The target is a protein chain, or possibly a single domain, of NADH-quinone oxidoreductase from Acidobacteriota. Its binding site combines a helical surface, the neighbouring loops and a short strand near the N-terminus.

Target sequence: MTAVDRFPVEPRFELNYHLLSIPHRARLRLKVRVGGSDPVVDSLNAVWPAANWHEREIFDLFGVRFEGHPDLRRILMPEDWEGHPLRKDYPVEGFR

Starting antibody Fv: VH: QVQLQQSGSELVRPGASVKLSCKASGYTFTDYRMHWVKQRPGQGLEWIGTIRIVYNYTYYDEKFKNKATLTVDTSSSTAFMQLSSLTSEDSAVYFCTRDAMTDEVGMAFDYWGQGTLVTVSA VL: QAVVTQESALTTSPGETVTLTCRSSTGAVTTRNYANWVQEKPDHFFTGLIGDTNKRLPGVPARFSGSLIGHKAALTITGAQTEDESVYFCALLYALRWVFGGGTKLTVL

This is the structural model for those sequences.
Amino acid sequence: MTAVDRFPVEPRFELNYHLLSIPHRARLRLKVRVGGSDPVVDSLNAVWPAANWHEREIFDLFGVRFEGHPDLRRILMPEDWEGHPLRKDYPVEGFR
Amino acid sequence: QVQLQQSGSELVRPGASVKLSCKASGYTFTDYRMHWVKQRPGQGLEWIGTIRIVYNYTYYDEKFKNKATLTVDTSSSTAFMQLSSLTSEDSAVYFCTRDAMTDEVGMAFDYWGQGTLVTVSA
Amino acid sequence: QAVVTQESALTTSPGETVTLTCRSSTGAVTTRNYANWVQEKPDHFFTGLIGDTNKRLPGVPARFSGSLIGHKAALTITGAQTEDESVYFCALLYALRWVFGGGTKLTVL
Repeated sequence: MTAVDRFPVEPRFELNYHLLSIPHRARLRLKVRVGGSDPVVDSLNAVWPAANWHEREIFDLFGVRFEGHPDLRRILMPEDWEGHPLRKDYPVEGFR
Repeated sequence: QVQLQQSGSELVRPGASVKLSCKASGYTFTDYRMHWVKQRPGQGLEWIGTIRIVYNYTYYDEKFKNKATLTVDTSSSTAFMQLSSLTSEDSAVYFCTRDAMTDEVGMAFDYWGQGTLVTVSA
Repeated sequence: QAVVTQESALTTSPGETVTLTCRSSTGAVTTRNYANWVQEKPDHFFTGLIGDTNKRLPGVPARFSGSLIGHKAALTITGAQTEDESVYFCALLYALRWVFGGGTKLTVL
């Protein structure tokens, strides 16, 4: 699971899901587009536990929120860090 | 079988630069982060920096920000660290180590390269 | 500028329980520090043991466990074995920065 910031294009964020069914030898790729003004999408944690870590990383670096995630917190940046460093409009020097 | 194979030892002069390599195998290279760590005799371990490979996003300890540069070549599954303006303080063993990034563990230094000795000598 | 402090040396015997500690200069160690434990064996052979405070990495013997005790991260070896004689490093995350402790030399006699 990865994210792309398409700024200045809307919908701004693209989430890329790569799912593999070993019993059926099948691959599924999902692309989900999320608007930039209030970027939120449902968490996959309840049906795909492996998403837990990836959703926390994407929230931290891009600022996309995942509704229903059991522990959606910043894992790389401080809790009080201003902004999301992989957004294309993030300042070169950061906010602080 | 995850393996991190580092380049051979380096003997370099002060003021020079050196580029160390870390070839990864046994896993999907771009799915993980790679850390670099310095070990000086009697000094323990120092974290230098990390690259999140899929995003080409790097971050460093402040004291290495102007010393180390982390890059990757995804076609060869190889991480690199360049050290610039070498001094005797840069003489150390340098390790690459993978961040675990599993749904069970999150962040862990799980696999380590064998280390590369850098000796800075006049 | 956090400092991470470990015991410099500990001695134990085969079959004993020993606990190594990892202290932060900035205050209590919490789960937000994502405490790691790493083992160094001779000739710079490093292996991860514990991530995320208490999560044993795959292939690590069950006698190794991680925890938070008394505002410190801790590595407990329950029933130490002679092959556990090693140097053990902890690492704590402070925002984007990892800080390693000085390492604990464990002797098993």

Heavy- and light-chain residues carry the prefixes H: and L:, and target residues have none. Numbering runs sequentially along each chain rather than by an antibody scheme. All binding verdicts are computed from predicted structures, and nothing is measured.

The helical part of the site includes Trp53, Glu57, Leu61 and Phe62. The loops supply Arg73 through Glu79, Pro85 and Leu86, and the strand supplies Thr2 and Ala3. Each variant is made from, and compared with, the incumbent: the best design so far, initially the starting Fv.

## Variant 1

H:Val54Leu/H:Thr102Arg is predicted to bind more weakly. In the incumbent, H:Val54 in CDR-H2 rests against Thr2, and H:Thr102 in CDR-H3 grazes Trp53. The variant has no reliable pose, so it is unclear whether the longer leucine or the large, charged arginine is responsible.

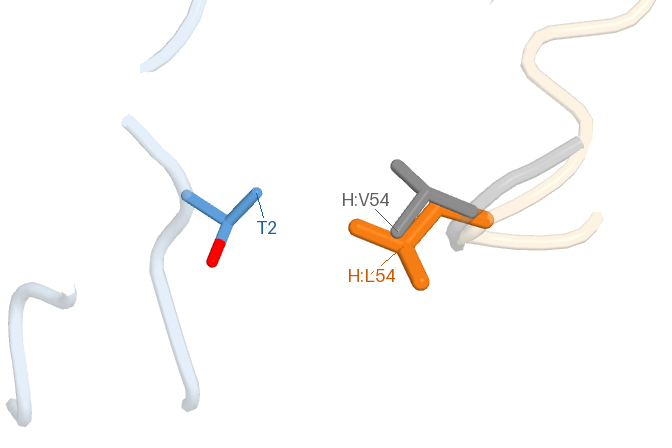
H:Val54Leu beside Thr2, with the old side chain in gray, the new one in orange and target residues in blue. Throughout, dashed lines are the polar contacts of just the one model drawn; some don't hold up in repeat predictions, and the text doesn't count them.

## Variant 2

With H:Arg33Leu, the modelled interface deteriorates. The CDR-H1 arginine lightly touches Glu57 and Leu76, while the leucine variant cannot be placed with confidence. Leucine may lack the reach and polarity that suit a position near the Glu57 carboxylate.

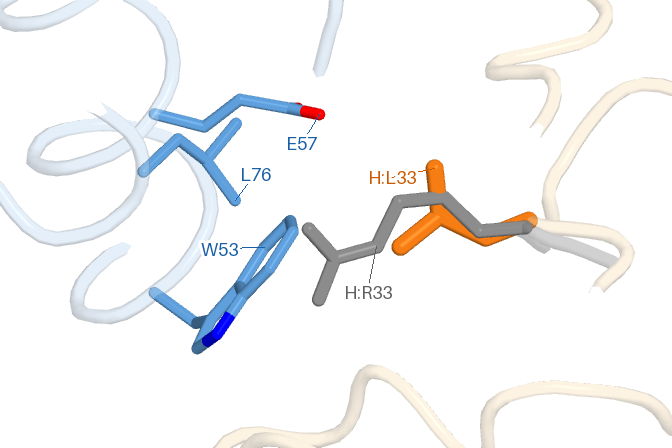
H:Arg33Leu with Trp53, Glu57 and Leu76.

## Variant 3

L:Leu96Trp leaves the prediction about level. In CDR-L3, the leucine lies against Leu76 and Met77 and makes a backbone-to-backbone hydrogen bond with Leu76. Tryptophan contacts Leu76 and Pro78 but loses that bond, while H:Asp103 gains one to the Ala50 backbone. These changes may offset each other, and the incumbent stays.

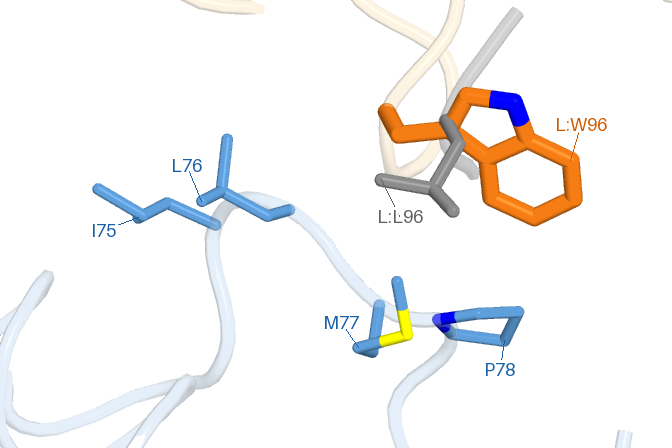
L:Leu96Trp with Ile75, Leu76, Met77 and Pro78.

## Variant 4

The calculation disfavors H:Met101Arg. The CDR-H3 methionine lies against Trp53, and with arginine there is no dependable pose. A plausible reason is that a charged group is costly to bury where a nonpolar side chain covers the indole ring.

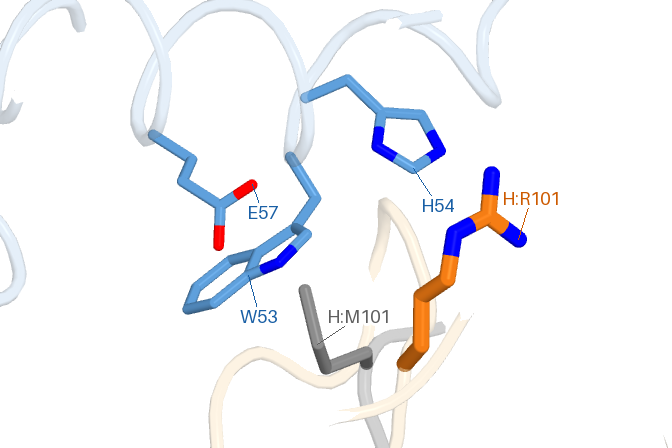
H:Met101Arg laid onto the incumbent's pose, with Trp53, His54 and Glu57.

## Variant 5

H:Tyr55Asp/L:Tyr34Lys comes out behind in the prediction. H:Tyr55 in CDR-H2 hydrogen-bonds to the Ala3 backbone and nestles against Leu61, Phe62 and Leu86, whereas L:Tyr34 in CDR-L1 only brushes Arg56 and Ile75. The variant's placement is uncertain. A short carboxylate seems a poor match for that hydrophobic patch, though lysine near Arg56 could also contribute.

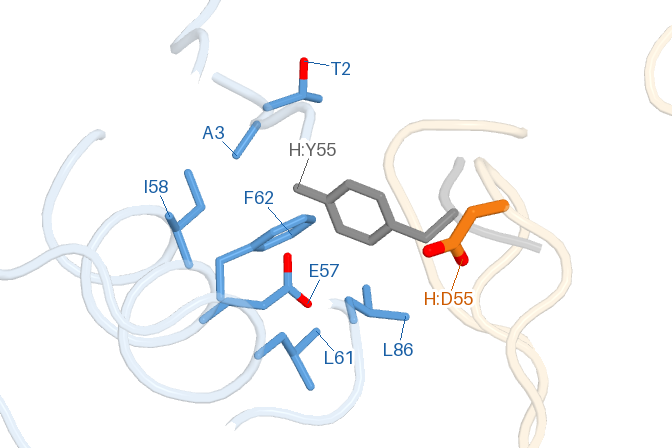
H:Tyr55Asp laid onto the incumbent's pose, with Thr2, Ala3, Leu61, Phe62 and Leu86 among the surrounding residues.

## Variant 6

Weaker binding is predicted for H:Val54Gln/H:Tyr57Val. In the incumbent's CDR-H2, the valine meets Thr2 and the tyrosine covers Pro85 and Leu86. No trustworthy pose emerges for the variant. Losing the ring may leave that loop poorly covered, but the polar glutamine could matter too.

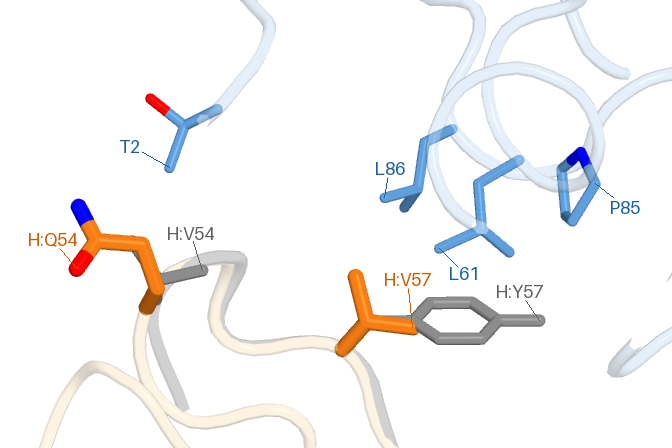
H:Val54Gln/H:Tyr57Val laid onto the incumbent's pose, with Thr2, Leu61, Pro85 and Leu86.

## Variant 7

With H:Arg33Tyr/H:Thr102Asp, the modelled interface improves. Where arginine only skims Glu57 and Leu76, tyrosine presses against both and hydrogen-bonds to Glu57, although H:Arg52 gives up its packing on that glutamate. H:Asp102 makes no steady contact in place of threonine's light touch on Trp53. Tyrosine's combination of ring and hydroxyl is the likelier cause, but this pair cannot establish that. Both mutations are carried forward.

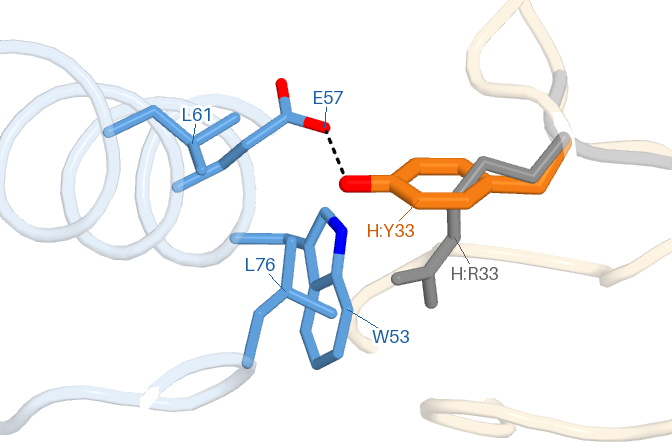
H:Arg33Tyr with Trp53, Glu57, Leu61 and Leu76.

## Variant 8

L:Ala95Ser makes essentially no difference to the prediction. Alanine and serine both sit against Pro78 from CDR-L3, and the added hydroxyl finds no new partner on the target. The mutation is not kept.

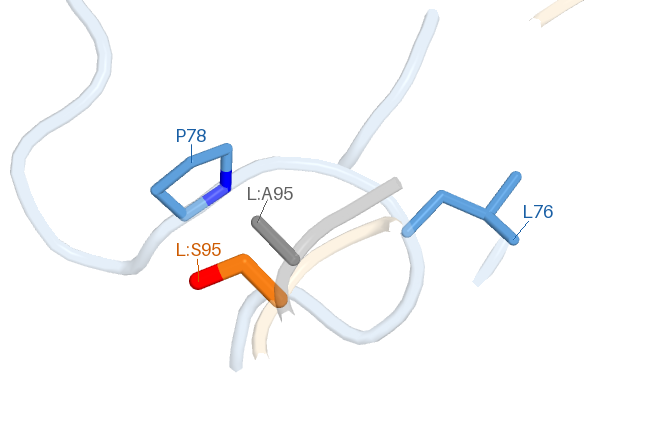
L:Ala95Ser with Leu76 and Pro78.

## Variant 9

H:Tyr57Phe/H:Met101Phe is predicted to bind more tightly. H:Phe57 keeps the tyrosine's contacts with Pro85 and Leu86 and adds Leu61. H:Phe101 extends the methionine's contact with Trp53 to Glu57 and Ile75. Nearby, H:Asp103 now meets Trp53 and H:Met107 reaches Ile75. Both rings appear to cover nonpolar surface more fully, though their contributions cannot be separated. This variant becomes the incumbent.

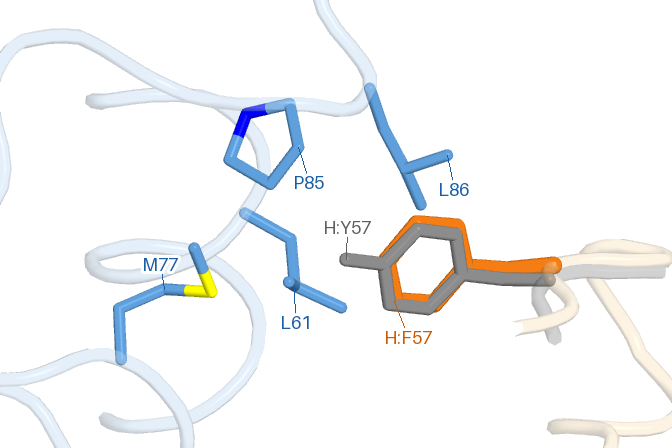
H:Tyr57Phe with Leu61, Met77, Pro85 and Leu86.

## Variant 10

H:Tyr55Asn/H:Asp102Tyr falls far behind in the prediction. The incumbent's H:Tyr55 lies against Thr2, Phe62 and Leu86 and bonds to the Ala3 backbone, while H:Asp102 just brushes Trp53. The variant's pose is unresolved. As with aspartate, a small polar residue at heavy position 55 probably cannot replace the ring, though added bulk at 102 may also interfere.

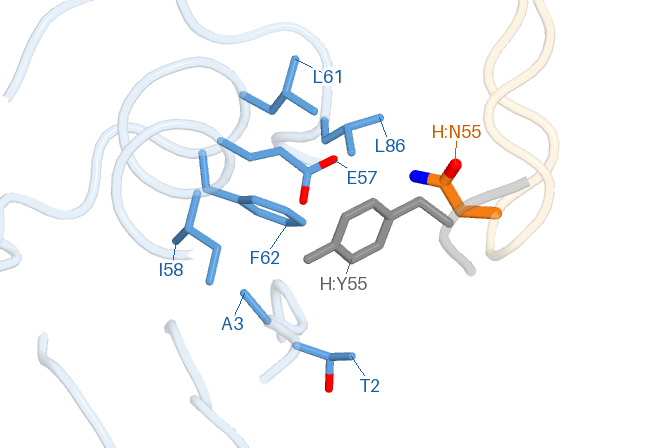
H:Tyr55Asn with Thr2, Ala3, Glu57, Ile58, Leu61, Phe62 and Leu86.

## Variant 11

H:Tyr33Ile is disfavored by the calculation. Isoleucine loses the tyrosine's hydrogen bond and packing with Glu57 and keeps only a faint touch on Leu76. CDR-H2 contacts shift as well: H:Tyr55 gains Glu57 and Leu61, H:Phe57 gains Met77, and H:Val54 leaves Thr2. Together with the leucine result, this suggests that the position needs a long side chain with a hydrogen-bond donor.

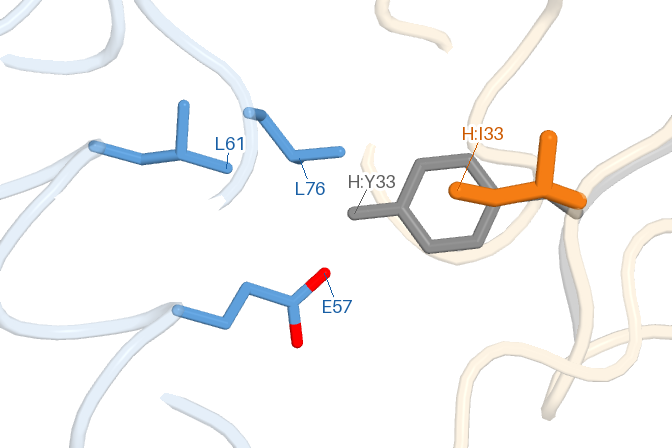
H:Tyr33Ile with Glu57, Leu61 and Leu76.

## Variant 12

The modelled interface deteriorates sharply with H:Arg52Gln/H:Gly106Gln. H:Arg52 in CDR-H2 forms a salt bridge with Glu57, and H:Gly106 in CDR-H3 barely reaches Trp53. The variant finds no convincing pose. Neutral glutamine cannot replace the charge pair, and a side chain in place of glycine may crowd or reshape CDR-H3, so either could explain the result.

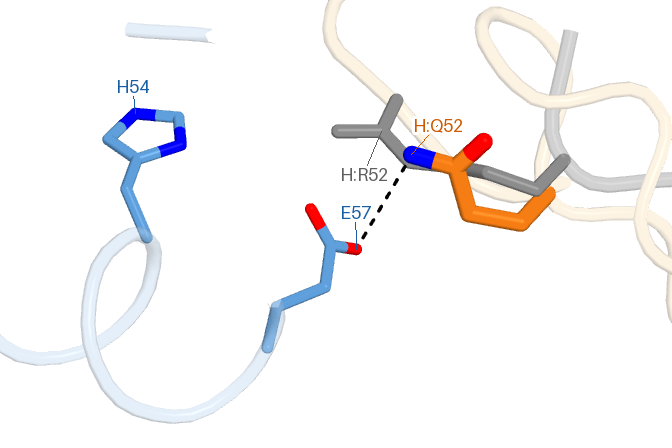
H:Arg52Gln with His54 and Glu57.

## Variant 13

H:Met107Tyr/L:Tyr34Ile roughly ties with the incumbent in the prediction. Tyrosine in CDR-H3 covers Trp53, Ile75 and Leu76, just as methionine does. L:Ile34 grazes Trp53 and Ile75 instead of Arg56 and Ile75. Elsewhere, H:Phe101 trades Ile75 for His54, L:Asp52 replaces H:Asp103 against Trp53, and H:Tyr59 settles on Leu76. The contacts seem to be redistributed without net benefit, and neither mutation is kept.

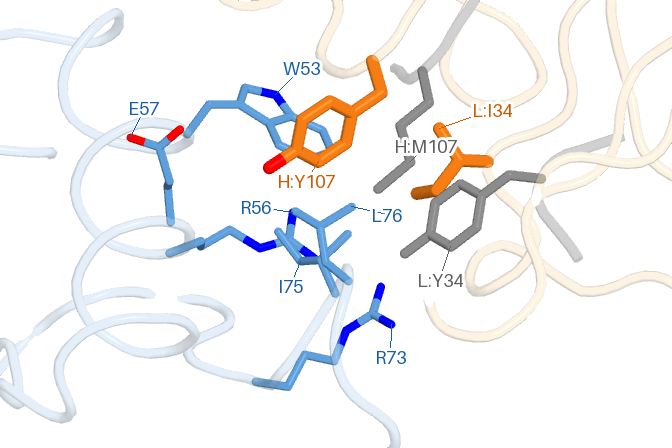
H:Met107Tyr/L:Tyr34Ile with Trp53, Arg56, Glu57, Arg73, Ile75 and Leu76.

## Variant 14

H:Arg52Tyr/H:Phe57Leu is predicted to bind much more weakly. The mutations remove both the arginine that pairs with Glu57 and the ring lying on Leu61, Pro85 and Leu86, and the complex can no longer be modelled reliably. Charge and aromatic surface may both matter, but neither is tested alone.

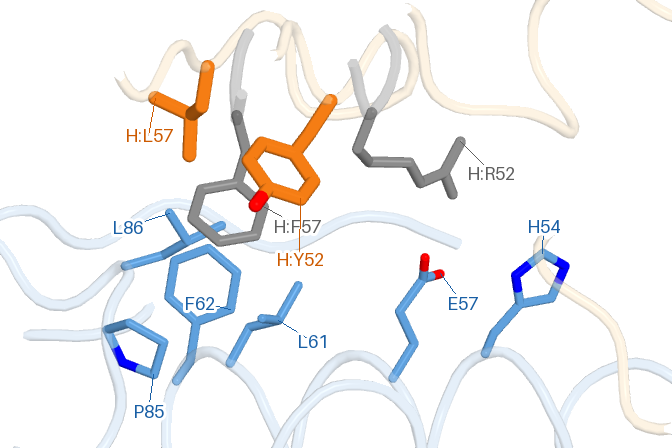
H:Arg52Tyr/H:Phe57Leu with His54, Glu57, Leu61, Phe62, Pro85 and Leu86.

## Variant 15

The calculation favors L:Ala95Ser/L:Leu96Met. Serine retains alanine's contact with Pro78, while methionine extends leucine's coverage of Leu76 and Met77 to that proline. H:Tyr55 gains Leu61, and L:Arg32 loses its packing on Glu79. Since serine alone is neutral in an earlier background, methionine is the likelier contributor, perhaps because it can follow the loop more flexibly than leucine or tryptophan. Both mutations join the incumbent.

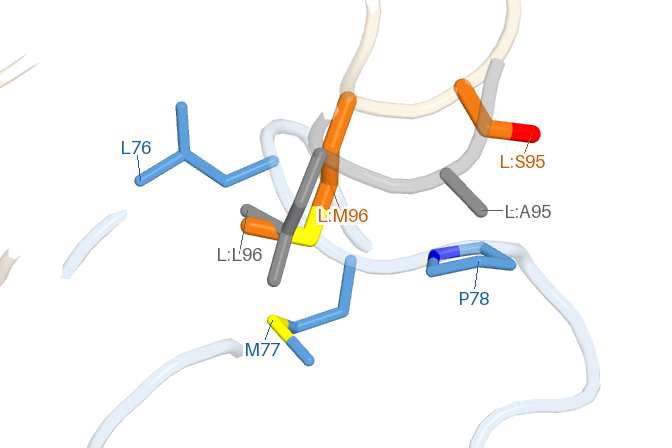
L:Ala95Ser/L:Leu96Met with Leu76, Met77 and Pro78.

## Variant 16

H:Val54Asn/H:Phe101Lys is strongly disfavored by the calculation. Asparagine only grazes Thr2, where valine sits snugly, and lysine keeps Trp53 but loses phenylalanine's contacts with Glu57 and Ile75. Packing also lapses between H:Tyr55 and Thr2, H:Met107 and Ile75, and L:Met96 and Pro78. New hydrogen bonds from L:Tyr34 to Arg73 and between the L:Met96 and Leu76 backbones apparently do not compensate. The result echoes that of arginine at heavy position 101, although asparagine may share the cost.

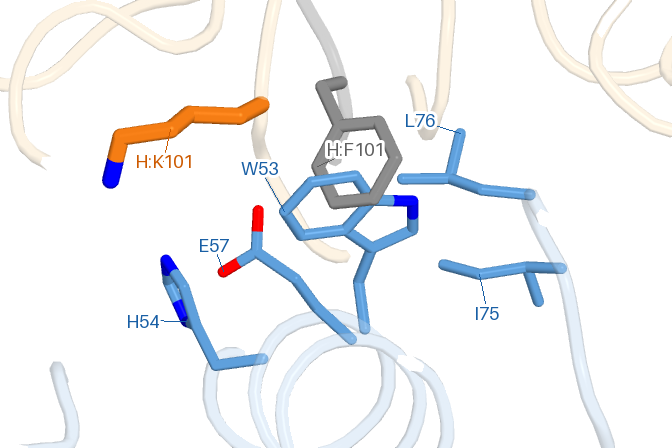
H:Phe101Lys with Trp53, His54, Glu57, Ile75 and Leu76.

## Variant 17

L:Leu93Phe comes out ahead in the prediction. The CDR-L3 leucine has no steady target contact, whereas phenylalanine reaches Leu76. H:Phe101 also closes on Leu76, L:Met96 makes the backbone hydrogen bond to it, and L:Arg32 packs against Glu79 again. H:Tyr55 loses Leu61, and L:Met96 loses Pro78. The larger ring probably fills a gap beside Leu76, and the mutation is carried forward.

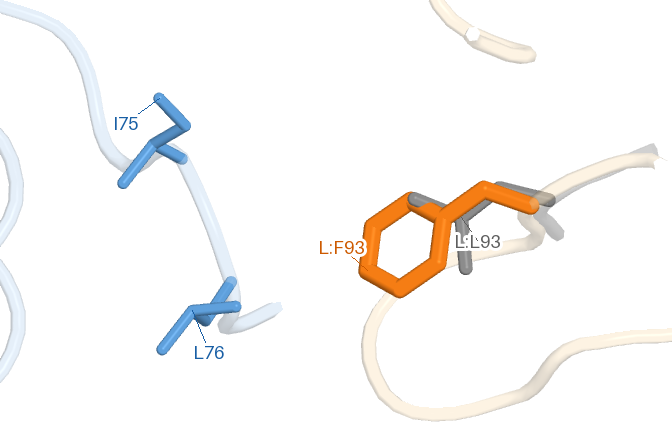
L:Leu93Phe with Ile75 and Leu76.

## Variant 18

For H:Tyr59Gln/L:Arg32Ala, the modelled interface deteriorates. H:Tyr59 in CDR-H2 only brushes Leu76, but L:Arg32 in CDR-L1 lies against Glu79 and forms a salt bridge with it. Neither replacement holds a steady contact. Losing the salt bridge may outweigh any relief from the like charge of nearby Arg73, though the glutamine's effect is not isolated.

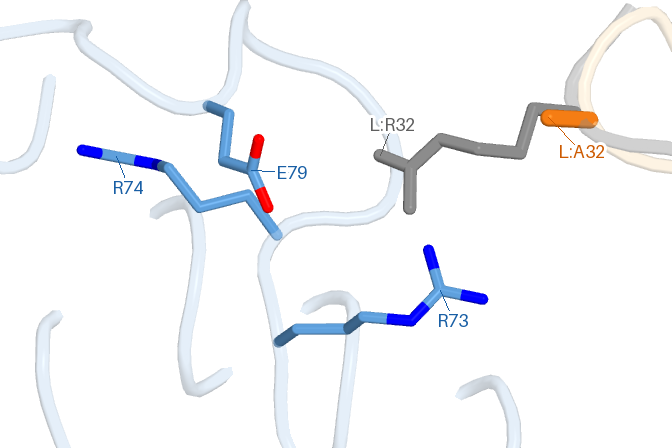
L:Arg32Ala with Arg73, Arg74 and Glu79.

## The resulting design

Variant 17 is the best overall. It carries H:Arg33Tyr/H:Tyr57Phe/H:Met101Phe/H:Thr102Asp/L:Leu93Phe/L:Ala95Ser/L:Leu96Met, has a confidently modelled interface and is predicted to bind far more tightly than the starting Fv.

Final Fv: VH: QVQLQQSGSELVRPGASVKLSCKASGYTFTDYYMHWVKQRPGQGLEWIGTIRIVYNFTYYDEKFKNKATLTVDTSSSTAFMQLSSLTSEDSAVYFCTRDAFDDEVGMAFDYWGQGTLVTVSA VL: QAVVTQESALTTSPGETVTLTCRSSTGAVTTRNYANWVQEKPDHFFTGLIGDTNKRLPGVPARFSGSLIGHKAALTITGAQTEDESVYFCALFYSMRWVFGGGTKLTVL

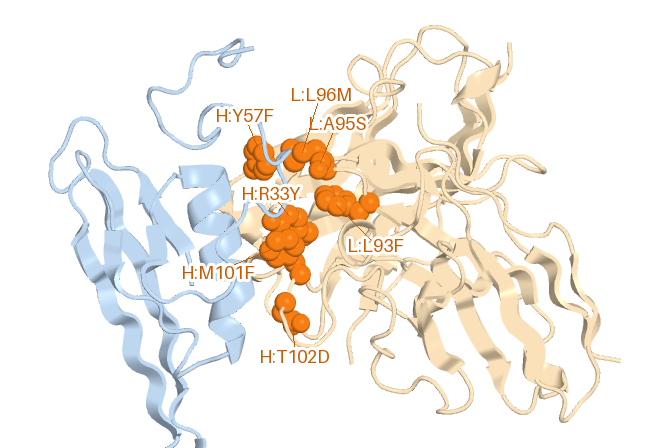
The final complex, with the target in pale blue, the binder in pale orange and side chains that differ from the start as orange spheres.

## What the target wants

The predictions favor broad nonpolar coverage, largely by aromatic rings. H:Phe101 and H:Met107 cover Trp53 and Ile75, and H:Phe57 spans Leu61, Pro85 and Leu86. H:Tyr55 lies against Thr2, Phe62 and Leu86 while bonding to the Ala3 backbone, with H:Val54 beside it on Thr2. Leu76 is a hub, met by H:Tyr33, H:Phe101, L:Phe93 and the flexible L:Met96. A small residue suffices at light position 95, against Pro78.

The calculations also favor polar partners for the site's glutamates. Glu57 takes a hydrogen bond from H:Tyr33 and a salt bridge from H:Arg52, and Glu79 pairs with L:Arg32.

The clearest things to avoid, each disfavored as a single mutation, are branched aliphatic residues at heavy position 33 and a positive charge at heavy position 101. Evidence from paired mutations also argues, less firmly, against removing either salt-bridging arginine, replacing H:Val54, or giving up the rings at heavy positions 55 and 57.